Interviewer: The target is citrate-binding protein from Hevea brasiliensis: DPTDGFTEVPLTEDNFVIQKPYDKPLNDRYSYKNGIRRLWVYENDKPFKVGSPTRPRTEIRIKGHDYSSGVWQFEGQVHVPEGTSGVTVMQVFGAVNKATALQLRVYNGDLKSYKSNSVATDIYNKWLRVNVIHKVGKGEITVFINGQQKLVVNDDGPAEHYFKCGVYAAPDGSSNYMESRWKNIKLYKSDNK

The starting nanobody, numbered sequentially, is: EVQLVESGGGLVQPGGSLTLSCAASGFTVSNYLMAWYRQAPGKKRELVAGISDEGSIGYMDSVKGRFTISRDNAKNSVYLQMNSLRAEDTAVYYCAAIRDDDRLEEGYWGQGTLVTVSS

Structure prediction before any mutation:
Amino acid sequence: DPTDGFTEVPLTEDNFVIQKPYDKPLNDRYSYKNGIRRLWVYENDKPFKVGSPTRPRTEIRIKGHDYSSGVWQFEGQVHVPEGTSGVTVMQVFGAVNKATALQLRVYNGDLKSYKSNSVATDIYNKWLRVNVIHKVGKGEITVFINGQQKLVVNDDGPAEHYFKCGVYAAPDGSSNYMESRWKNIKLYKSDNK
Amino acid sequence: EVQLVESGGGLVQPGGSLTLSCAASGFTVSNYLMAWYRQAPGKKRELVAGISDEGSIGYMDSVKGRFTISRDNAKNSVYLQMNSLRAEDTAVYYCAAIRDDDRLEEGYWGQGTLVTVSS
């Protein structure tokens, strides 16, 4: 199991900071009911900040546990309804030459690293367990789907890092409506260095 | 050494134009979200315009149609063309290089250039 050798880092609601279109109240793009967080956004929504050139998003930014060393793990279960495409659902933020070290994107029911390496197919309308292990000392990120290792990539250099999940419209085009649902979001740190 | 140096500020009459320049050294502008911020006395610093590493552009509402941000990767520089200037555009203008609007505090900032719009 990808959590073997890891210790859970407790999270409270204070760690779940929602980034959303700047002109929308929280309840217009986010809900948390029965342990399920629903995050959605439209292609024509405003960016997170006034004047920003970035695409629309509704994302959980996990705050309070930014890291620049060690071995860290994100875990969560994601459900993407059919019709959502061209969207980042999970990311490792922080890199030397760009904003992010990893983006997991959904294109027509396929989960990919950015636009390239396939991670899973036929993902619509079912729950997937996602584990992402970041070994900062090795510059290495490993992605597991339902407990199976699917991808190993380089993290693109040292930075301060954190995890995000939700929906963030991709620059190459997106569906008009984008939604992901998340449950059992957890953060882990390795017992070993 | 990382540096951002703004230039082109000055005194201009209402309706006039200025071009602000931002020269970067120690990093590559095309790897960053490059932005112009401004701060008038007694007011919050506000994002005026930005250009992403992928070339997407955004403007605050009050400057749309009057200001144009551009990037010249060969000169490692960013520009703000300001037309139809108004008294309320009076501020110190700052060039910034940030990873994303998630993390402004970890960006690089210039020292600023003063723009005064007055008759």
């Amino acid at each position: 199991d990808p959590t073997d050798g890891f210790t859970e880092v407790p999270l409270t609601e204070d760690n779940f900071v929602i980034q959303k279109p700047y002109d929308k109240p929280l309840n217009d793009r986010y809900s948390y009911k029965n342990g399920i967080r629903r995050l959605w956004v439209y292609e024509n929504d405003k960016p997170f900040k006034v004047g920003s050139p970035t695409r629309p998003r509704t994302e959980i930014r996990i705050k309070g546990h930014d890291y620049s060393s060690g071995v860290w793990q994100f875990e969560g279960q994601v459900h993407v309804p059919e019709g959502t495409s061209g969207v980042t659902v999970m990311q490792v933020f922080g890199a030397v030459n760009k904003a992010t070290a990893l983006q997991l994107r959904v294109y027509n029911g396929d989960l990919k690293s950015y636009k390239s390496n396939s991670v899973a197919t036929d993902i619509y309308n079912k729950w997937l367990r996602v584990n992402v292990i970041h070994k900062v000392g090795k510059g290495e990120i490993t992605v597991f789907i339902n407990g199976q290792q699917k991808l190993v990539v380089n993290d693109d250099g040292p930075a301060e890092h954190y995890f995000k999940c939700g929906v963030y419209a991709a620059p190459d085009g997106s569906s008009n409506y984008m939604e992901s649902r998340w449950k059992n979001i957890k953060l882990y740190k390795s017992d070993n260095k | 050494e990382v540096q951002l140096v703004e230039s082109g500020g000055g005194l201009v009459q209402p309706g006039g134009s200025l071009t602000l320049s931002c020269a970067a050294s120690g990093f590559t502008v095309s790897n960053y979200l490059m932005a112009w911020y401004r701060q008038a006395p007694g007011k919050k610093r506000e994002l005026v315009a930005g250009i992403s590493d992928e070339g997407s552009i955004g403007y605050m509402d009050s400057v749309k149609g009057r200001f144009t941000i551009s990037r010249d990767n060969a000169k490692n520089s960013v520009y703000l063309q300001m037309n139809s200037l108004r008294a309320e555009d009076t501020a110190v203008y700052y060039c910034a290089a940030i990873r994303d609007d998630d993390r402004l505090e970890e960006g690089y900032w210039g020292q600023g250039t003063l723009v005064t719009v007055s008759s």

Designer: All structures and binding effects here are computed predictions, not measurements.

Interviewer: What does Gly58Asn/Arg103Pro/Glu105Asp do to the nanobody's binding?

Designer: In CDR3, Arg103 forms a salt bridge with target Asp66 and contacts target Glu160 and Tyr162, while Glu105 has no steady partner. Gly58, in CDR2, grazes target residues 51–53. The mutant greatly impairs predicted binding and finds no reliable pose. Losing the arginine may matter, but the mutations aren't separated.

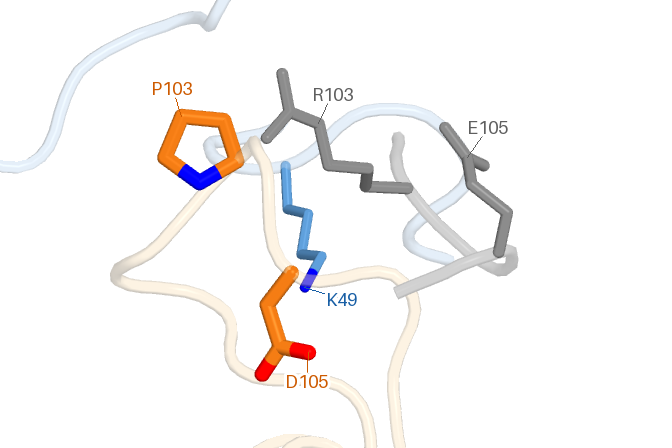
Arg103Pro and Glu105Asp with target Lys49, showing old side chains in gray, new ones in orange and the target in blue. In every panel, a dashed line is a polar contact in that particular model; the text counts only contacts that most of the models share.

Interviewer: Give me a call on Leu33Asn: keep, cut, or indifferent?

Designer: Leu33, in CDR1, rests against target Pro53. Indifferent; predicted binding is about flat, so leucine stays. Asparagine only brushes target Thr54, but gains elsewhere may compensate, including a salt bridge from binder Glu54 to target Arg55.

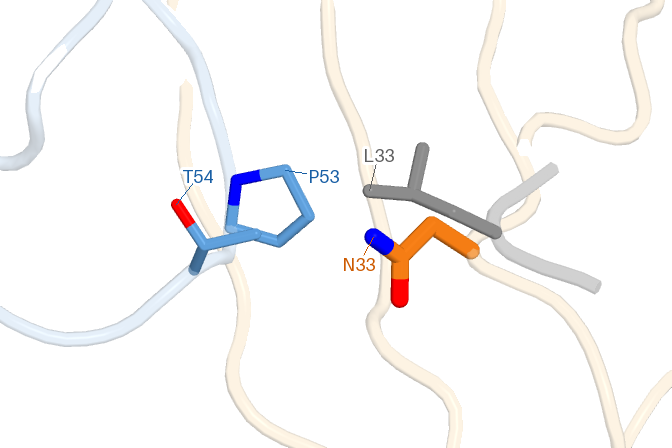
Leu33Asn with target Pro53 and Thr54.

Interviewer: Is Ser56Val worth pursuing?

Designer: Ser56, in CDR2, lightly touches target Pro53. No, it is predicted to bind far worse. Without a dependable pose, there are no contacts to explain why.

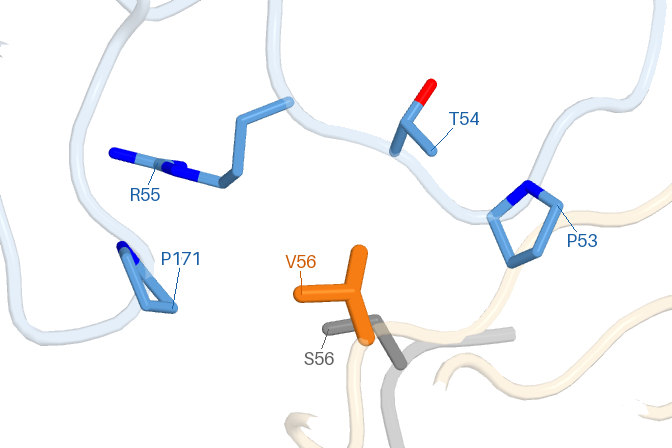
Ser56Val with target Pro53, Thr54 and Arg55.

Interviewer: Explain what Asp101Gln does.

Designer: Asp101, in CDR3, pairs with target Arg57, and its backbone hydrogen-bonds to target Lys49. Glutamine sharply impairs modelled binding and leaves the pose uncertain. Perhaps it gives up the salt bridge and supplies nothing in return.

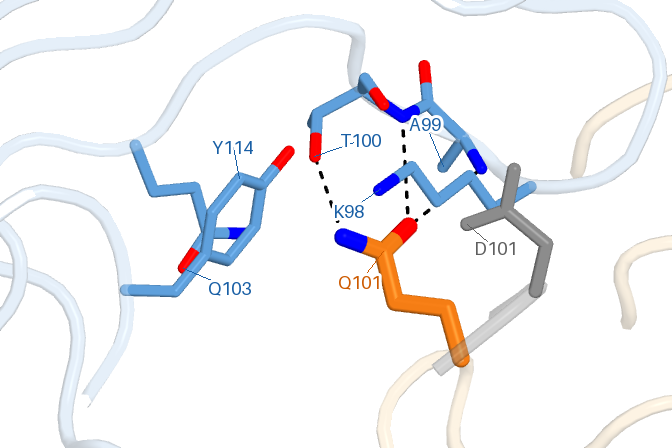
Asp101Gln with target Lys98, Ala99 and Tyr114.

Interviewer: And your call on Asp101Arg?

Designer: It replaces the same partner of target Arg57 and Lys49. Cut; predicted binding worsens. Arginine lies against target Thr54 and Ala99 and hydrogen-bonds to target Tyr168, but binder Arg103 loses its bonds to target Asp66 and Glu160. Those losses may outweigh the gains.

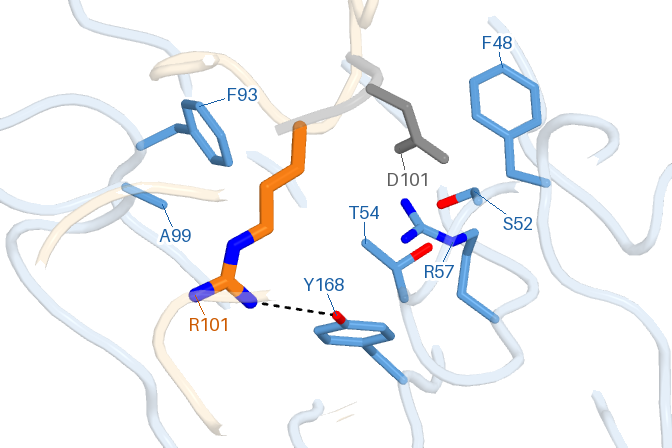
Asp101Arg with target Thr54, Arg57, Ala99 and Tyr168.

Interviewer: Is Asn31Thr/Ile57Tyr/Arg103Ala worth pursuing?

Designer: Asn31 in CDR1 grazes target Asn97, Ile57 in CDR2 grazes target Pro53, and Arg103 pairs with target Asp66. No, expected binding is far worse, with no trustworthy pose. Both mutants lacking Arg103 fare badly, which suggests it matters, though neither isolates it.

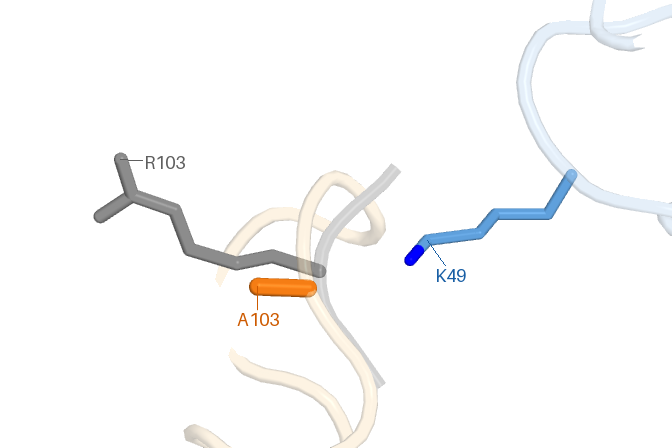
Arg103Ala with target Lys49.

Interviewer: What does Leu33Trp/Ile57Gly/Asp101Tyr do?

Designer: Leu33 and, more faintly, Ile57 touch target Pro53, while Asp101 bonds to target Arg57 and Lys49. The mutant severely impairs predicted binding, and no clear pose emerges. Two large rings might crowd the interface, but no single mutation can be blamed.

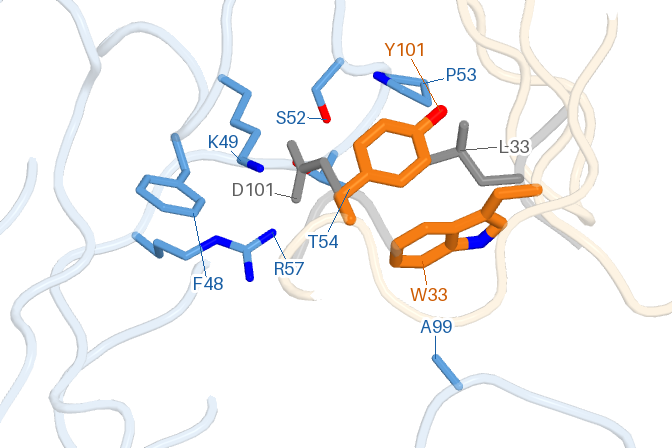
Asp101Tyr and Leu33Trp with target Phe48, Lys49, Pro53 and Arg57.

Interviewer: Keep, cut, or indifferent on Asp101Leu/Asp102Leu/Leu104Pro?

Designer: All three sit in CDR3. Asp101 has its salt bridge, Asp102 skims target Gln19 and Tyr162, and Leu104 has no steady contact. Keep; predicted binding improves, and this becomes the parent. Leu101 packs against target Phe48 and Lys49, and Leu102 against target Phe48 and Arg61, while Pro104 finds no lasting partner. Covering that aromatic ring with nonpolar side chains may repay the lost salt bridge, and proline may stiffen the loop, but the credit belongs to the set.

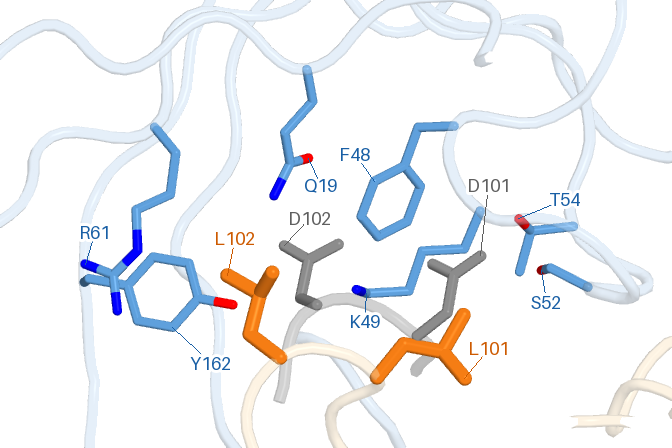
Asp101Leu and Asp102Leu with target Phe48, Lys49 and Arg61.

Interviewer: Is Ser56Arg worth pursuing?

Designer: In this parent, Ser56 just reaches target Pro53 and Arg55. Yes, it is predicted to bind slightly better, and it carries forward. Arginine packs against both and hydrogen-bonds to the backbone of target Pro53. Its flexible chain offers reach and a bond that valine cannot, though the positive charge of target Arg55 may limit the gain.

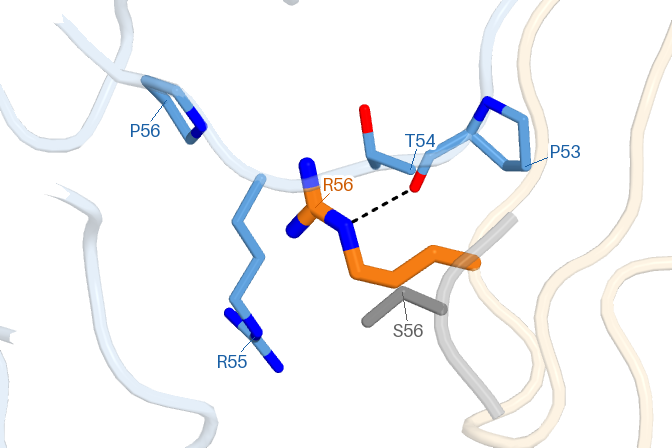
Ser56Arg with target Pro53 and Arg55.

Interviewer: Explain what Asp100Phe does.

Designer: Asp100, in CDR3, sits against target Phe93 and hydrogen-bonds to target Tyr162. Phenylalanine greatly impairs computed binding, leaving no reliable pose. Despite the aromatic neighbours, this spot probably suits a small hydrogen-bond acceptor better than another ring.

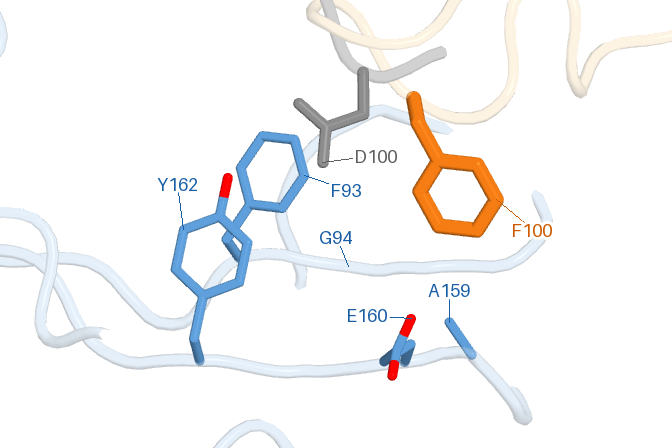
Asp100Phe with target Phe93 and Tyr162.

Interviewer: Your call on Ile57Thr?

Designer: Ile57 only brushes target Pro53. Keep; predicted binding improves, giving a new parent. Threonine makes the same faint contact, and binder Arg56 actually stops packing against that proline, so the contacts don't explain the gain.

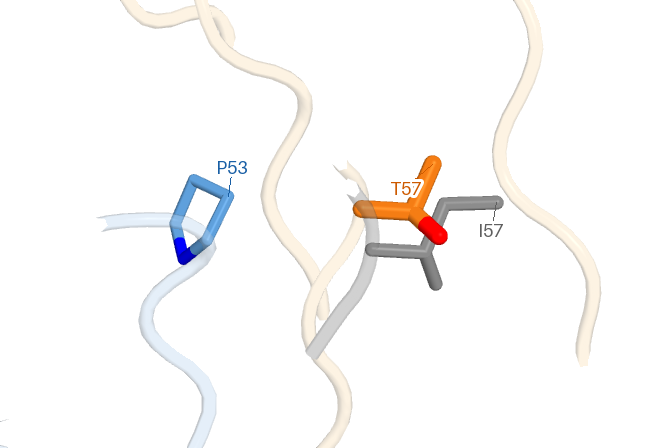
Ile57Thr with target Pro53.

Interviewer: Is Thr57Phe/Arg99Thr/Leu102Tyr worth pursuing?

Designer: Thr57 grazes target Pro53, Arg99 in CDR3 hydrogen-bonds to the backbone of target Val96, and Leu102 lies against target Phe48 and Arg61. No, it is predicted to bind worse. Phe57 still hardly touches, and Thr99 trades the backbone bond for packing against target Lys98. Tyr102 keeps target Arg61 and bonds to target Lys63, but leaves target Phe48. Either trade could cost, as could giving up Thr57.

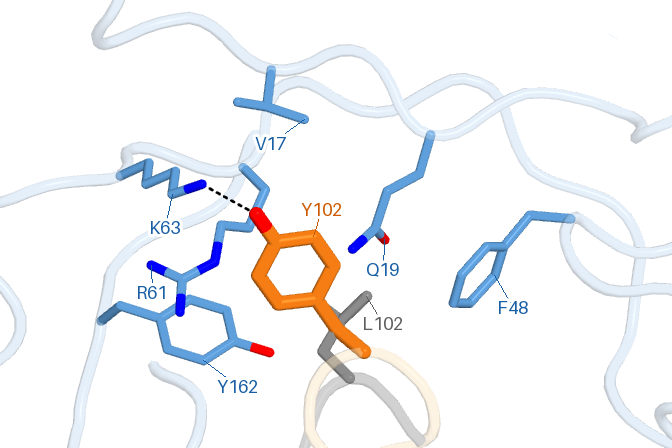
Leu102Tyr with target Phe48, Arg61 and Lys63.

Interviewer: What does Leu33Asp do?

Designer: Leu33 still rests on target Pro53. Aspartate strongly impairs modelled binding. It merely skims target Pro53 and Thr54, and binder Asp61 loses a hydrogen bond to target Tyr22. Since the similarly sized asparagine is tolerated in an earlier parent, the likely problem is a charge beside the nonpolar proline ring.

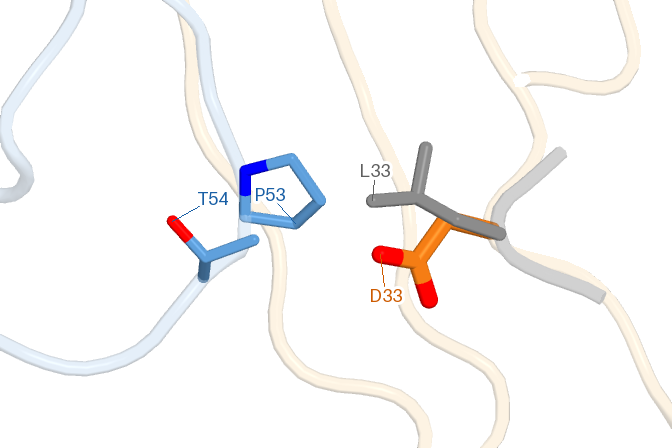
Leu33Asp with target Pro53 and Thr54.

Interviewer: Keep, cut, or indifferent on Ser52Thr/Thr57Ile/Ile98His?

Designer: Binder Ser52, in CDR2, packs against target Pro53, which Thr57 grazes, and Ile98 in CDR3 has no steady contact. Cut; predicted binding worsens greatly. The mutated positions keep much the same contacts, but binder Arg99 and Asp100 lose their hydrogen bonds to target Val96 and Tyr162, respectively. That suggests a shift in CDR3, and the mutant also undoes the helpful Ile57Thr.

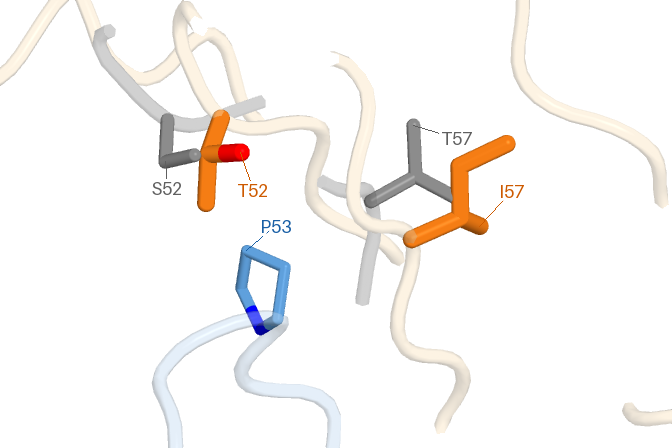
Ser52Thr and Thr57Ile with target Pro53.

Interviewer: Is Asp53Pro/Leu102Asp/Glu106Leu worth pursuing?

Designer: Asp53 in CDR2 and Glu106 in CDR3 lack steady contacts, while Leu102 touches target Phe48 and Arg61. Yes, it is predicted to bind slightly better and becomes the parent. Asp102 forms a salt bridge with target Arg61, Leu106 brushes target Glu160, and the new proline has no regular partner. The charge pair may help, as may removing an acid near target Glu160, but their effects aren't separated.

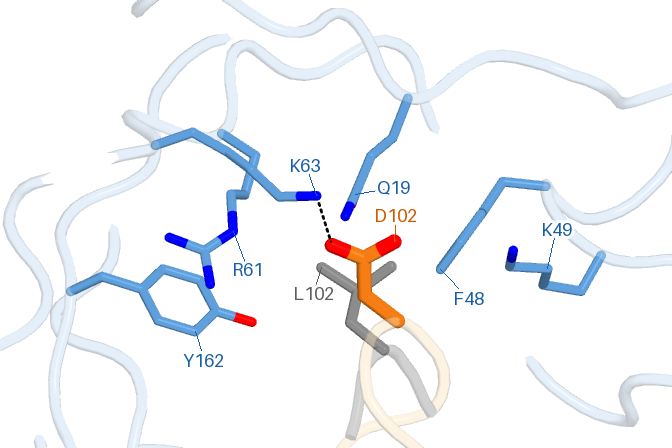
Leu102Asp with target Phe48 and Arg61.

Interviewer: Explain what Ser52Thr does alone.

Designer: Binder Ser52 sits against target Pro53. Threonine leaves predicted binding essentially unchanged, so serine stays. The contact persists, and the extra methyl seems tolerated. That points toward the other two mutations in Ser52Thr/Thr57Ile/Ile98His, although the parent differs.

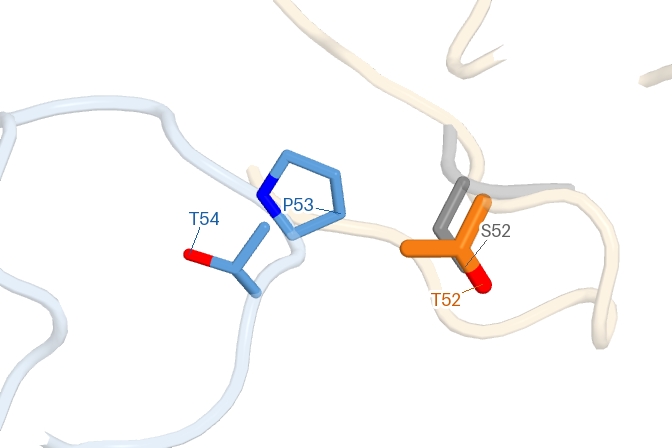
Ser52Thr with target Pro53 and Thr54.

Interviewer: Your call on Gly58Val?

Designer: Gly58 lightly touches target Gly51, Ser52 and Pro53. Cut; expected binding is far worse. Valine packs against all three, but the binder's framework Leu47 loses its hold on that loop, and binder Arg56 loses its bond to the loop's backbone. The added bulk probably wedges the surfaces apart.

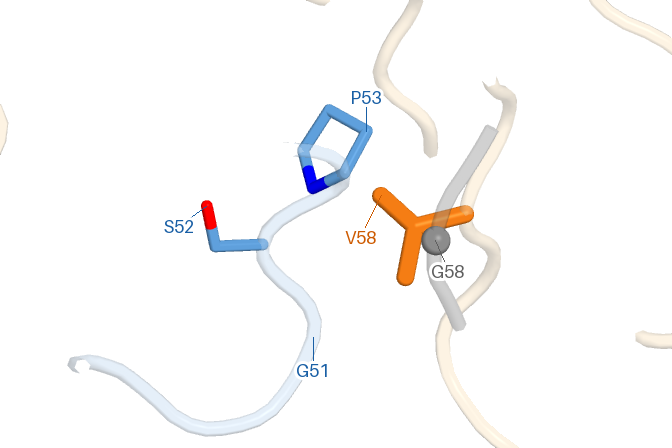
Gly58Val with target Gly51, Ser52 and Pro53.

Interviewer: Is Leu33Ile worth pursuing?

Designer: Leu33 leans on target Pro53. Yes, the mutant is predicted to bind better and is kept. Isoleucine holds that contact, and binder Gly50 gains a backbone-to-backbone hydrogen bond with target Gly51. Binder Arg56 regains its packing against target Pro53, and binder Arg99 its bond to target Val96. The different branching may let the surfaces sit closer.

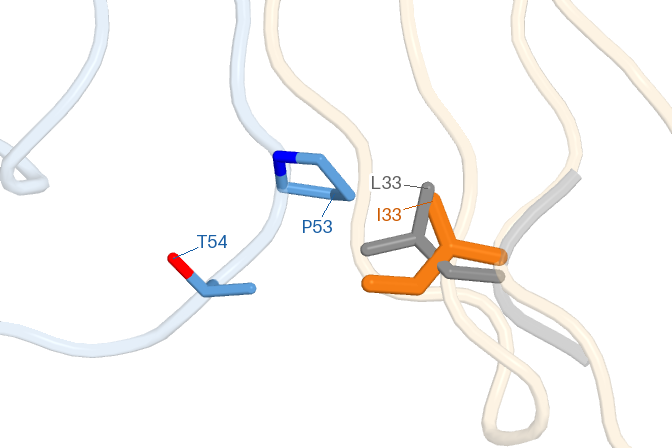
Leu33Ile with target Pro53 and Thr54.

Interviewer: Which design is best overall?

Designer: That one, with a confidently modelled interface and far better predicted binding than the start. It carries Leu33Ile/Asp53Pro/Ser56Arg/Ile57Thr/Asp101Leu/Leu104Pro/Glu106Leu, with position 102 back at aspartate.

Its sequence is: EVQLVESGGGLVQPGGSLTLSCAASGFTVSNYIMAWYRQAPGKKRELVAGISPEGRTGYMDSVKGRFTISRDNAKNSVYLQMNSLRAEDTAVYYCAAIRDLDRPELGYWGQGTLVTVSS

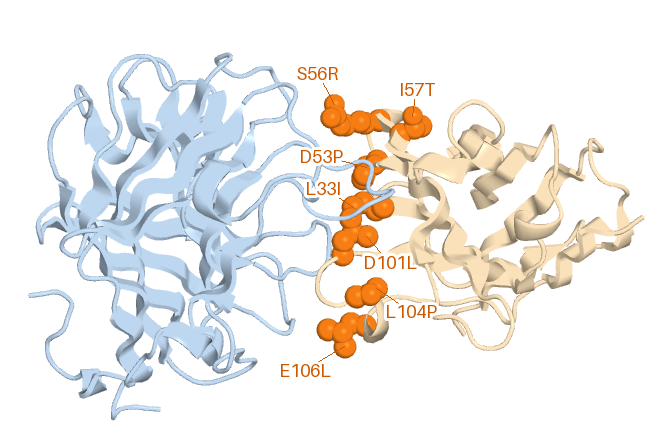
The final complex, with the target pale blue, the binder pale orange and side chains that differ from the start as orange spheres.

Interviewer: What does this target want from a binder?

Designer: The predictions favor a close fit around the target loop from Gly51 to Arg55. On the binder, that means nonpolar Ile33, serine or threonine at 52, Leu47 and Gly50 against the loop, and Arg56 reaching its backbone. Threonine is preferred to isoleucine at 57, for unclear reasons.

In CDR3, they favor small, polar Asp100 against target Phe93 and Tyr162. With less direct support, they also favor Leu101 on target Phe48, Arg99 bonding to the backbone of target Val96, and two charge pairs: Asp102 with target Arg61, and Arg103 with target Asp66. Leucine is also workable at 102.

They disfavor aspartate at binder position 33, valine at 56 or 58, phenylalanine at 100, and glutamine or arginine at 101. Replacing Arg103 looks risky too, as does any added contact that displaces those around it.